Shaping a Minibinder Against an Acidobacteriota Esterase

A lone tyrosine sits on a loop of our target, an esterase from Acidobacteriota, in a site it shares with hydrophobic side chains, lysines and arginines. The sequence shown may be a single domain of the enzyme.

Target: MIDPLSREAGYTYVVVYWIACRAGLCAVSHLYRRFQGAVFRNARLLRVWGPPGYDNAENGEHRFPVLYLNDGQNLFQAETSYTGVEWQMDETADRLIREGKISPLIVVGIDHGGKDRMKEYVPYRSFSPAILRPQGRRYPEFLMDEVMPFVARKYRVAAGTENVALGGSSLGGLIALYTAMARPGMIGRLLIESPSLFMSSRQLLREARGFKQWPQRVYMAMGTRESGRPDRDQSFVNDVLRLAQNMKESGLGEDRLRVNIAEGAAHSEAEWAKRLPDAMEFLFRP

Starting minibinder, 84 residues: MKRRRRRRRKRLRKIIKKFKKELLKELNAYPNLTALDVQELAAKPILEAFAPDGEISPEEDEMIADFIYELYLQYRKNQQEKRQ

This is the structural model for those sequences.
Amino acid sequence: MIDPLSREAGYTYVVVYWIACRAGLCAVSHLYRRFQGAVFRNARLLRVWGPPGYDNAENGEHRFPVLYLNDGQNLFQAETSYTGVEWQMDETADRLIREGKISPLIVVGIDHGGKDRMKEYVPYRSFSPAILRPQGRRYPEFLMDEVMPFVARKYRVAAGTENVALGGSSLGGLIALYTAMARPGMIGRLLIESPSLFMSSRQLLREARGFKQWPQRVYMAMGTRESGRPDRDQSFVNDVLRLAQNMKESGLGEDRLRVNIAEGAAHSEAEWAKRLPDAMEFLFRP
Amino acid sequence: MKRRRRRRRKRLRKIIKKFKKELLKELNAYPNLTALDVQELAAKPILEAFAPDGEISPEEDEMIADFIYELYLQYRKNQQEKRQ
Repeated sequence: MIDPLSREAGYTYVVVYWIACRAGLCAVSHLYRRFQGAVFRNARLLRVWGPPGYDNAENGEHRFPVLYLNDGQNLFQAETSYTGVEWQMDETADRLIREGKISPLIVVGIDHGGKDRMKEYVPYRSFSPAILRPQGRRYPEFLMDEVMPFVARKYRVAAGTENVALGGSSLGGLIALYTAMARPGMIGRLLIESPSLFMSSRQLLREARGFKQWPQRVYMAMGTRESGRPDRDQSFVNDVLRLAQNMKESGLGEDRLRVNIAEGAAHSEAEWAKRLPDAMEFLFRP
Repeated sequence: MKRRRRRRRKRLRKIIKKFKKELLKELNAYPNLTALDVQELAAKPILEAFAPDGEISPEEDEMIADFIYELYLQYRKNQQEKRQ
């Protein structure tokens, strides 16, 4: 929902080109960018949110860091989320920026590829669950060689690794972690919710054992009730703790790594939304 | 080679059709399955029947993925109706 009076009161709205139609005559009230590159053969929406003050005249030369989030359809509106629940990303970021708790940033939600989501978000062959022809090894190319340049051409994006954040939940968290490992030094901050580390017989965890070039700040979280099977739930927590230990051993102290094991929390957008203020403050405080 | 691929595709369609009702019934017995849960539960019987060696073509993989995605969407719809 975008209101011109909200802009005039200093409120920055999400600006995305969805189609040629505008202002409720031809399309929904929120406009998103249709994006199709060469790496994946599907089209998807990029959902762009700008911080308060983005359109102010005194900020016309200012460039902002960007948080890229997988499953962009879940971030801003309940009606576009598969579960009917969303992250409240725009509300949370707006409040924290206005309160001075985080620096202003742009958020880019990258919608998943629909039926292709699992193949795009899984980097290694998996037999349980079966993902026999994964395509996630190409996701870093998709993000860094196609999506990021497109966003930099359309919006005032700050240069430098410290201004690039990537995140996601579940498989979206898995592929975010993979991407940081596959392109070391290119991601400055990670926001990881409930990552599916069990995929591919925990191959990502094995690859992480020797990896040392973790981003400047990493937030990871896992609920203790995510599957409803106590043995599986414990193993999910153990996977995150093992990865966190690898990061600590490579040199990440408490100023760079935050791990939130959320007692009683399920695998859901509602739980990720609840934790979002903590994650954002850790990753983006001035 | 084309003849073998066409026979395999036809066989896969039959397997998918055979399992659809049974899989959906099994899935509907669970209240809070994620998409990954549905993938785990649905992919195994199909692959055991069609390609127990795990060797599938990109086209066959796409057919299985399309089916499981549709199954998940139907599961979601059925769960929403139960809440009413």

Every structure here is predicted, and every binding outcome is inferred from those models rather than measured. Each design mutates the best binder so far, the incumbent.

Initially, the binder's second helix sets L36 against target M118, L171 and F198, while its third helix faces target Y82, K115, K119 and R133.

What does P58R/D61Y/E62R/Y69R do on the third helix?

Result: The modelled interface deteriorates sharply, and no reliable pose emerges. Binder D61 and E62 had formed salt bridges with target K119 and K115. Removing these acids and adding arginines probably sets positive charge against positive charge.

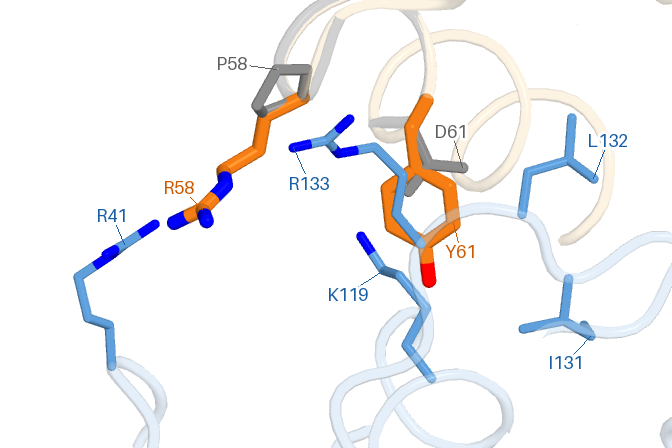
D61Y and P58R are laid onto the incumbent's pose near target K119 and R133, with old side chains gray, new ones orange and target residues blue. Dashes in these pictures mark polar contacts in a single prediction; the description keeps to bonds found in a majority of the models.

How about T34E/E40W, in a loop and the second helix?

Result: The pair is computed to be unfavorable. Binder W40 keeps the glutamate's contact with target P129 and adds F198 and R232, while position 34 has no steady partner either way. Added contact need not help, and these contacts leave the decline unexplained.

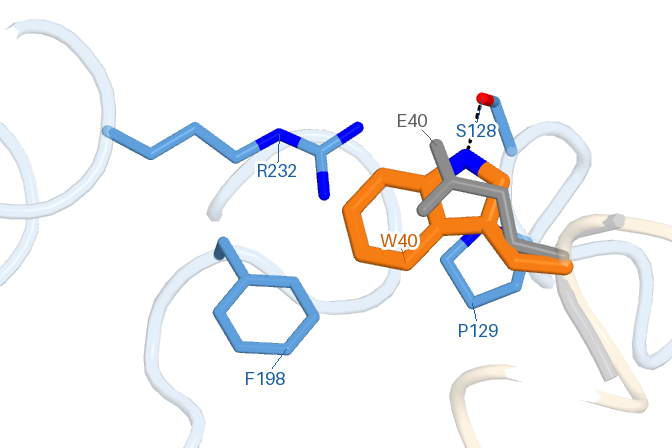
E40W appears beside target P129, F198 and R232.

What follows from L36N/E62L?

Result: A large deterioration, with no dependable placement. Binder position 36 turns polar among hydrophobic neighbors, and position 62 gives up the charge that paired with target K115. Either could contribute.

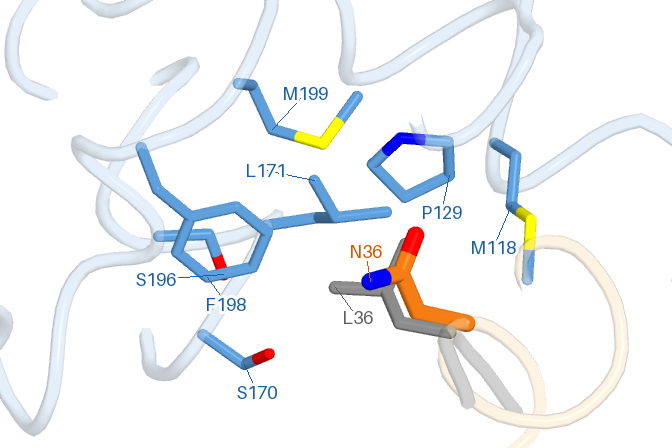
L36N is overlaid on the incumbent's pose near target M118, L171 and F198.

Where does L36M/Q39M/I56E/P58W lead?

Result: It is computed to be strongly unfavorable, and the binder docks differently. Binder M36 leaves the leucine's hydrophobic patch and only grazes target F127. Position 39 moves from target M118 and P129 through I131 to R125, F127 and L132. Binder E56 now pairs with target K119 and R133, and binder W58 meets target M118, but these contacts apparently cannot compensate.

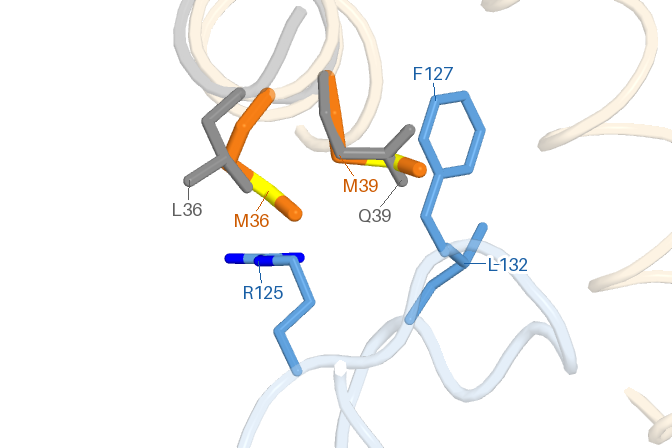
Q39M and L36M are shown near target R125, F127 and L132, with the old binder laid onto the new pose.

What would you expect of Q39K/D61S?

Result: The modelled interface deteriorates badly, leaving the pose uncertain. Binder Q39 had hydrogen-bonded to the backbone of target A130, and binder D61 had paired with target K119. Both mutations make the binder more positive, plausibly a poor match for this basic site.

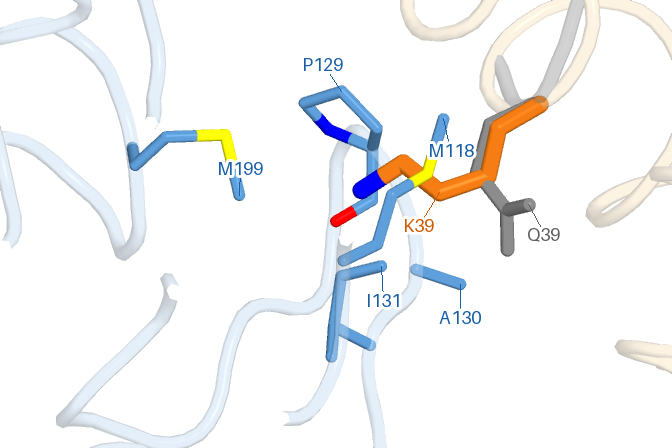
Q39K is placed on the incumbent's pose beside target M118, A130 and I131.

And L36Q/Y69K?

Result: This is computed to be highly unfavorable, with no trustworthy pose. An amide replaces the binder's leucine at the hydrophobic patch, and lysine replaces a ring that lay against target G114 and K115 and hydrogen-bonded to Y82. Their costs cannot be separated.

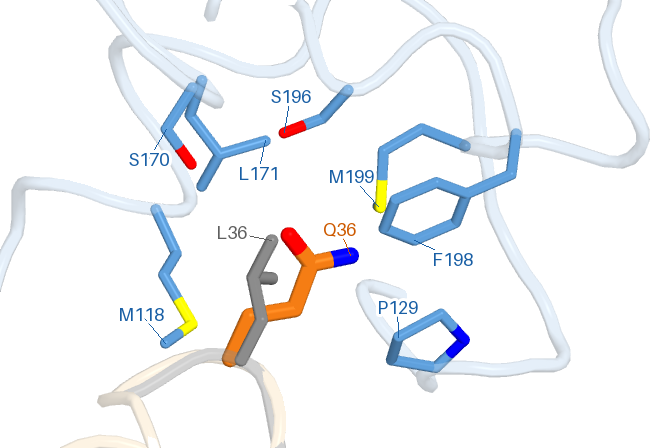
L36Q is superimposed on the incumbent's pose near target L171 and F198.

How does A35K/D37Y/E62G/D66V fare?

Result: The modelled interface deteriorates steeply, and the binder finds no clear position. Its A35 and D37 had only brushed target M118 and R232. Its E62 and D66 had both paired with target K115, so losing them together may matter, and glycine may also loosen the helix.

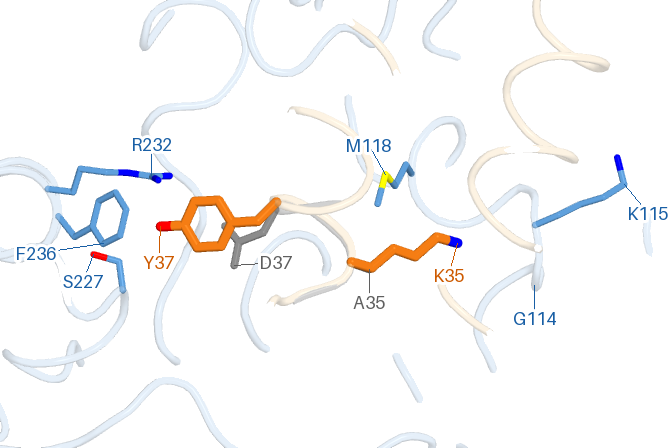
D37Y and A35K are laid onto the incumbent's pose near target M118 and R232.

What comes of E40R/E55D?

Result: A strongly unfavorable prediction, without a settled pose. Binder E40 had rested on target P129, and binder E55 had lightly touched target R125. An arginine at 40 might be repelled by nearby target R232.

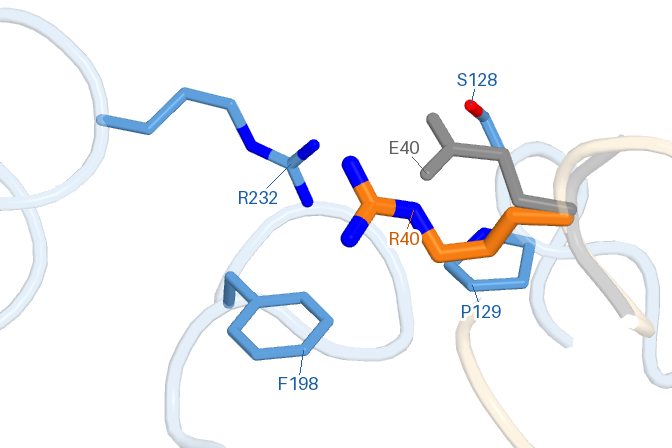
E40R is overlaid on the incumbent's pose beside target P129 and R232.

What about L36V/L47I/G54M/Y69E?

Result: The modelled interface deteriorates greatly, and no placement is convincing. Valine may reach less far toward target L171 and F198, and glutamate removes the ring beside target K115. Binder positions 47 and 54, previously against target L132 and R125, change too, so the cause stays open.

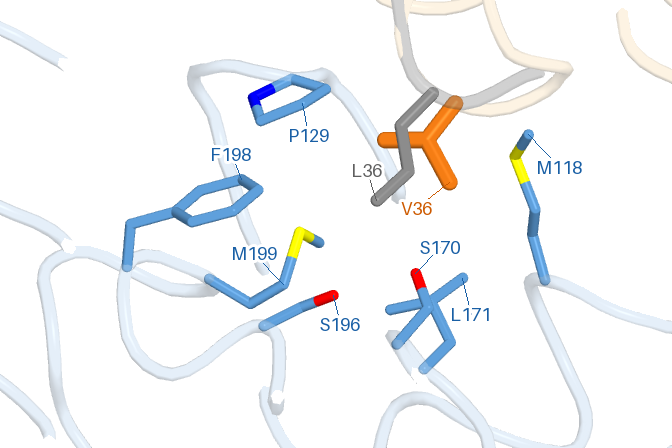
L36V is set on the incumbent's pose near target M118, L171 and F198.

How does L47V/P58E compare with the starting design, still the incumbent?

Result: The modelled interface improves, and both mutations carry forward. Binder V47 keeps the leucine's contact with target L132. Binder E58 only skims target R133, where proline had packed, but its negative charge may suit the basic surroundings. The salt bridge from binder E62 to target K115 disappears, suggesting that it is dispensable.

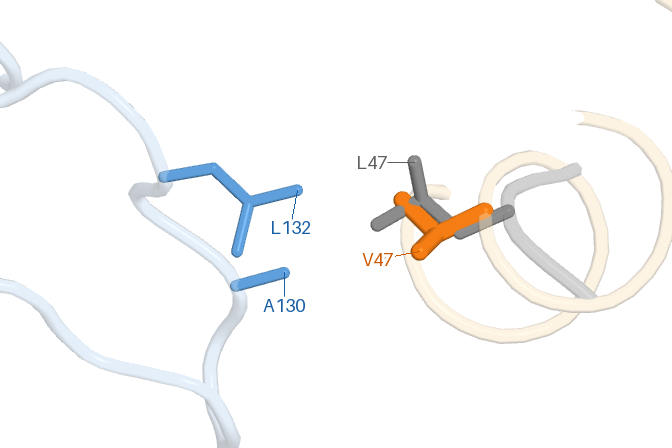
L47V appears with target A130 and L132.

On this new incumbent, what does E40Q/E55K/E58A/L73I do?

Result: It is computed to be very unfavorable. Binder Q40 gains a hydrogen bond to target S128, but position 55 loses the incumbent's salt bridge to target R125, and position 73 loses its packing on target Y82. Position 58 stays marginal. Shedding negative charge is again a plausible cause.

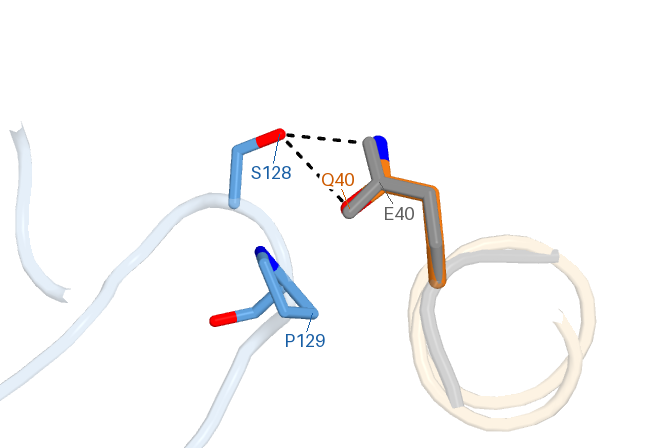
E40Q is shown beside target S128 and P129.

What happens with Q39M/E55R/Q80N/R83P?

Result: The modelled interface deteriorates severely, with the pose unresolved. Methionine cannot reproduce glutamine's hydrogen bond to target A130, and arginine reverses the charge facing target R125. Binder positions 80 and 83 had little contact, though proline could disturb the helix end.

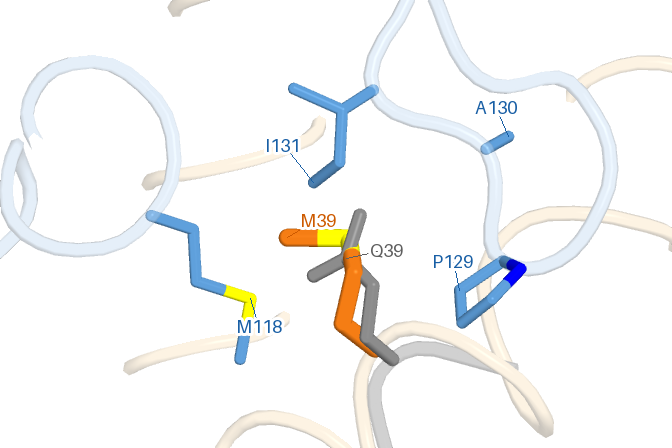
Q39M is laid onto the incumbent's pose near target P129, A130 and I131.

What is your guess for L33F/L36I?

Result: The pair is computed to be favorable and joins the incumbent. Binder I36 retains target M118, L171 and F198 and adds M199. Binder F33 brushes target Y82, where leucine had no steady contact, while binder Q39 slips off target M118. Isoleucine may fit the patch better, but neither mutation is tested alone.

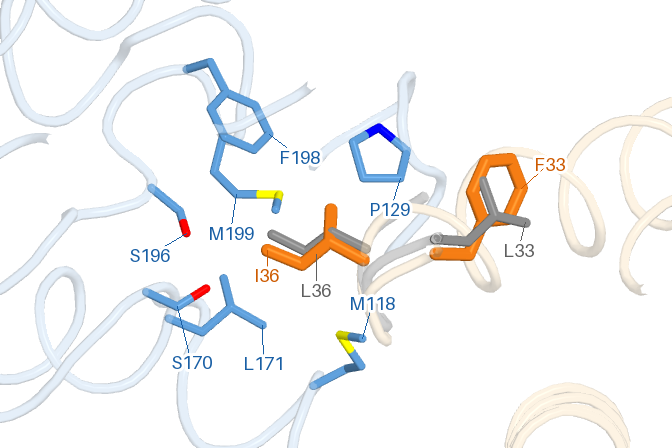
L36I and L33F are shown with target M118, L171, F198 and M199.

Which way does Q39H/G54L/D66E/Y72E go?

Result: The modelled interface improves, and all four mutations are kept. Binder H39 preserves the hydrogen bond to target A130 and packs against M118 and I131 instead of P129. Binder L54 keeps its backbone bond to target R125 and adds a side chain against F127.

Binder E66 and E72 still touch target K115 and Y82, but lose a salt bridge and a hydrogen bond, respectively. Elsewhere, binder T34 and Y69 gain target H267 and H112. Extra packing and negative charge may together outweigh the losses.

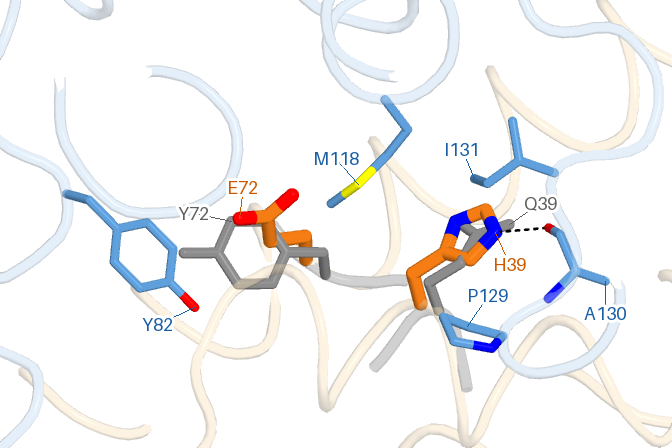
Q39H and Y72E appear with target Y82, M118, A130 and I131.

What is the effect of F33Y/A65S?

Result: The modelled interface is essentially unchanged, so the incumbent stays. Binder position 33 trades a backbone hydrogen bond to target Y82 for a glancing contact, and position 65 remains at the fringe of target K115 and K119. Neither added hydroxyl finds an evident partner.

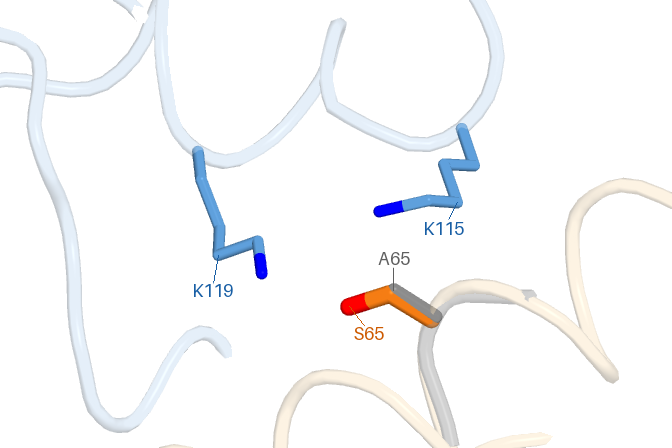
A65S is shown near target K115 and K119.

The best design overall carries L33F/L36I/Q39H/L47V/G54L/P58E/D66E/Y72E. Its interface is confidently predicted and is computed to be far more favorable than the starting one.

Final sequence: MKRRRRRRRKRLRKIIKKFKKELLKELNAYPNFTAIDVHELAAKPIVEAFAPDLEISEEEDEMIAEFIYELELQYRKNQQEKRQ

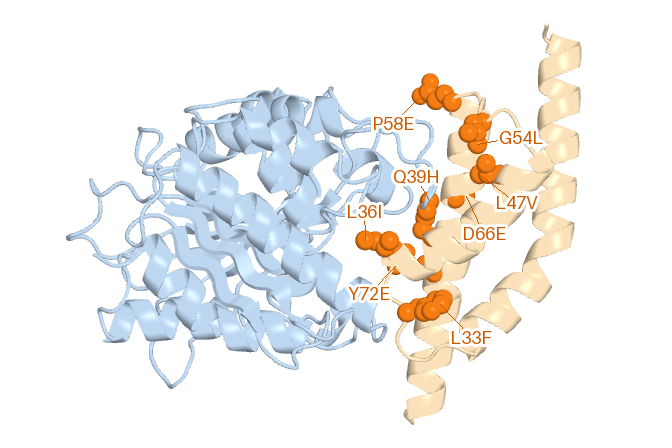
The final complex shows the target in pale blue and the binder in pale orange, with mutated side chains as orange spheres.

What, then, does this target want? The predictions favor a branched hydrophobic residue at binder position 36, here isoleucine, against target L171, F198 and M199. At 39 they favor a side chain that both packs and hydrogen-bonds to target A130. Hydrophobic residues at binder positions 47, 54 and 56 cover target L132 and F127, while the loop backbone bonds to target R125 and R133.

Along the third helix, the favored models keep an acid at 61 for target K119, a tyrosine at 69 against target H112, G114 and K115, and long side chains at 72 and 76 against target Y82. They disfavor combinations that make position 36 polar, remove hydrogen bonding at 39, or make the binding face more positive. Because every design changes several residues, each of these preferences remains an inference.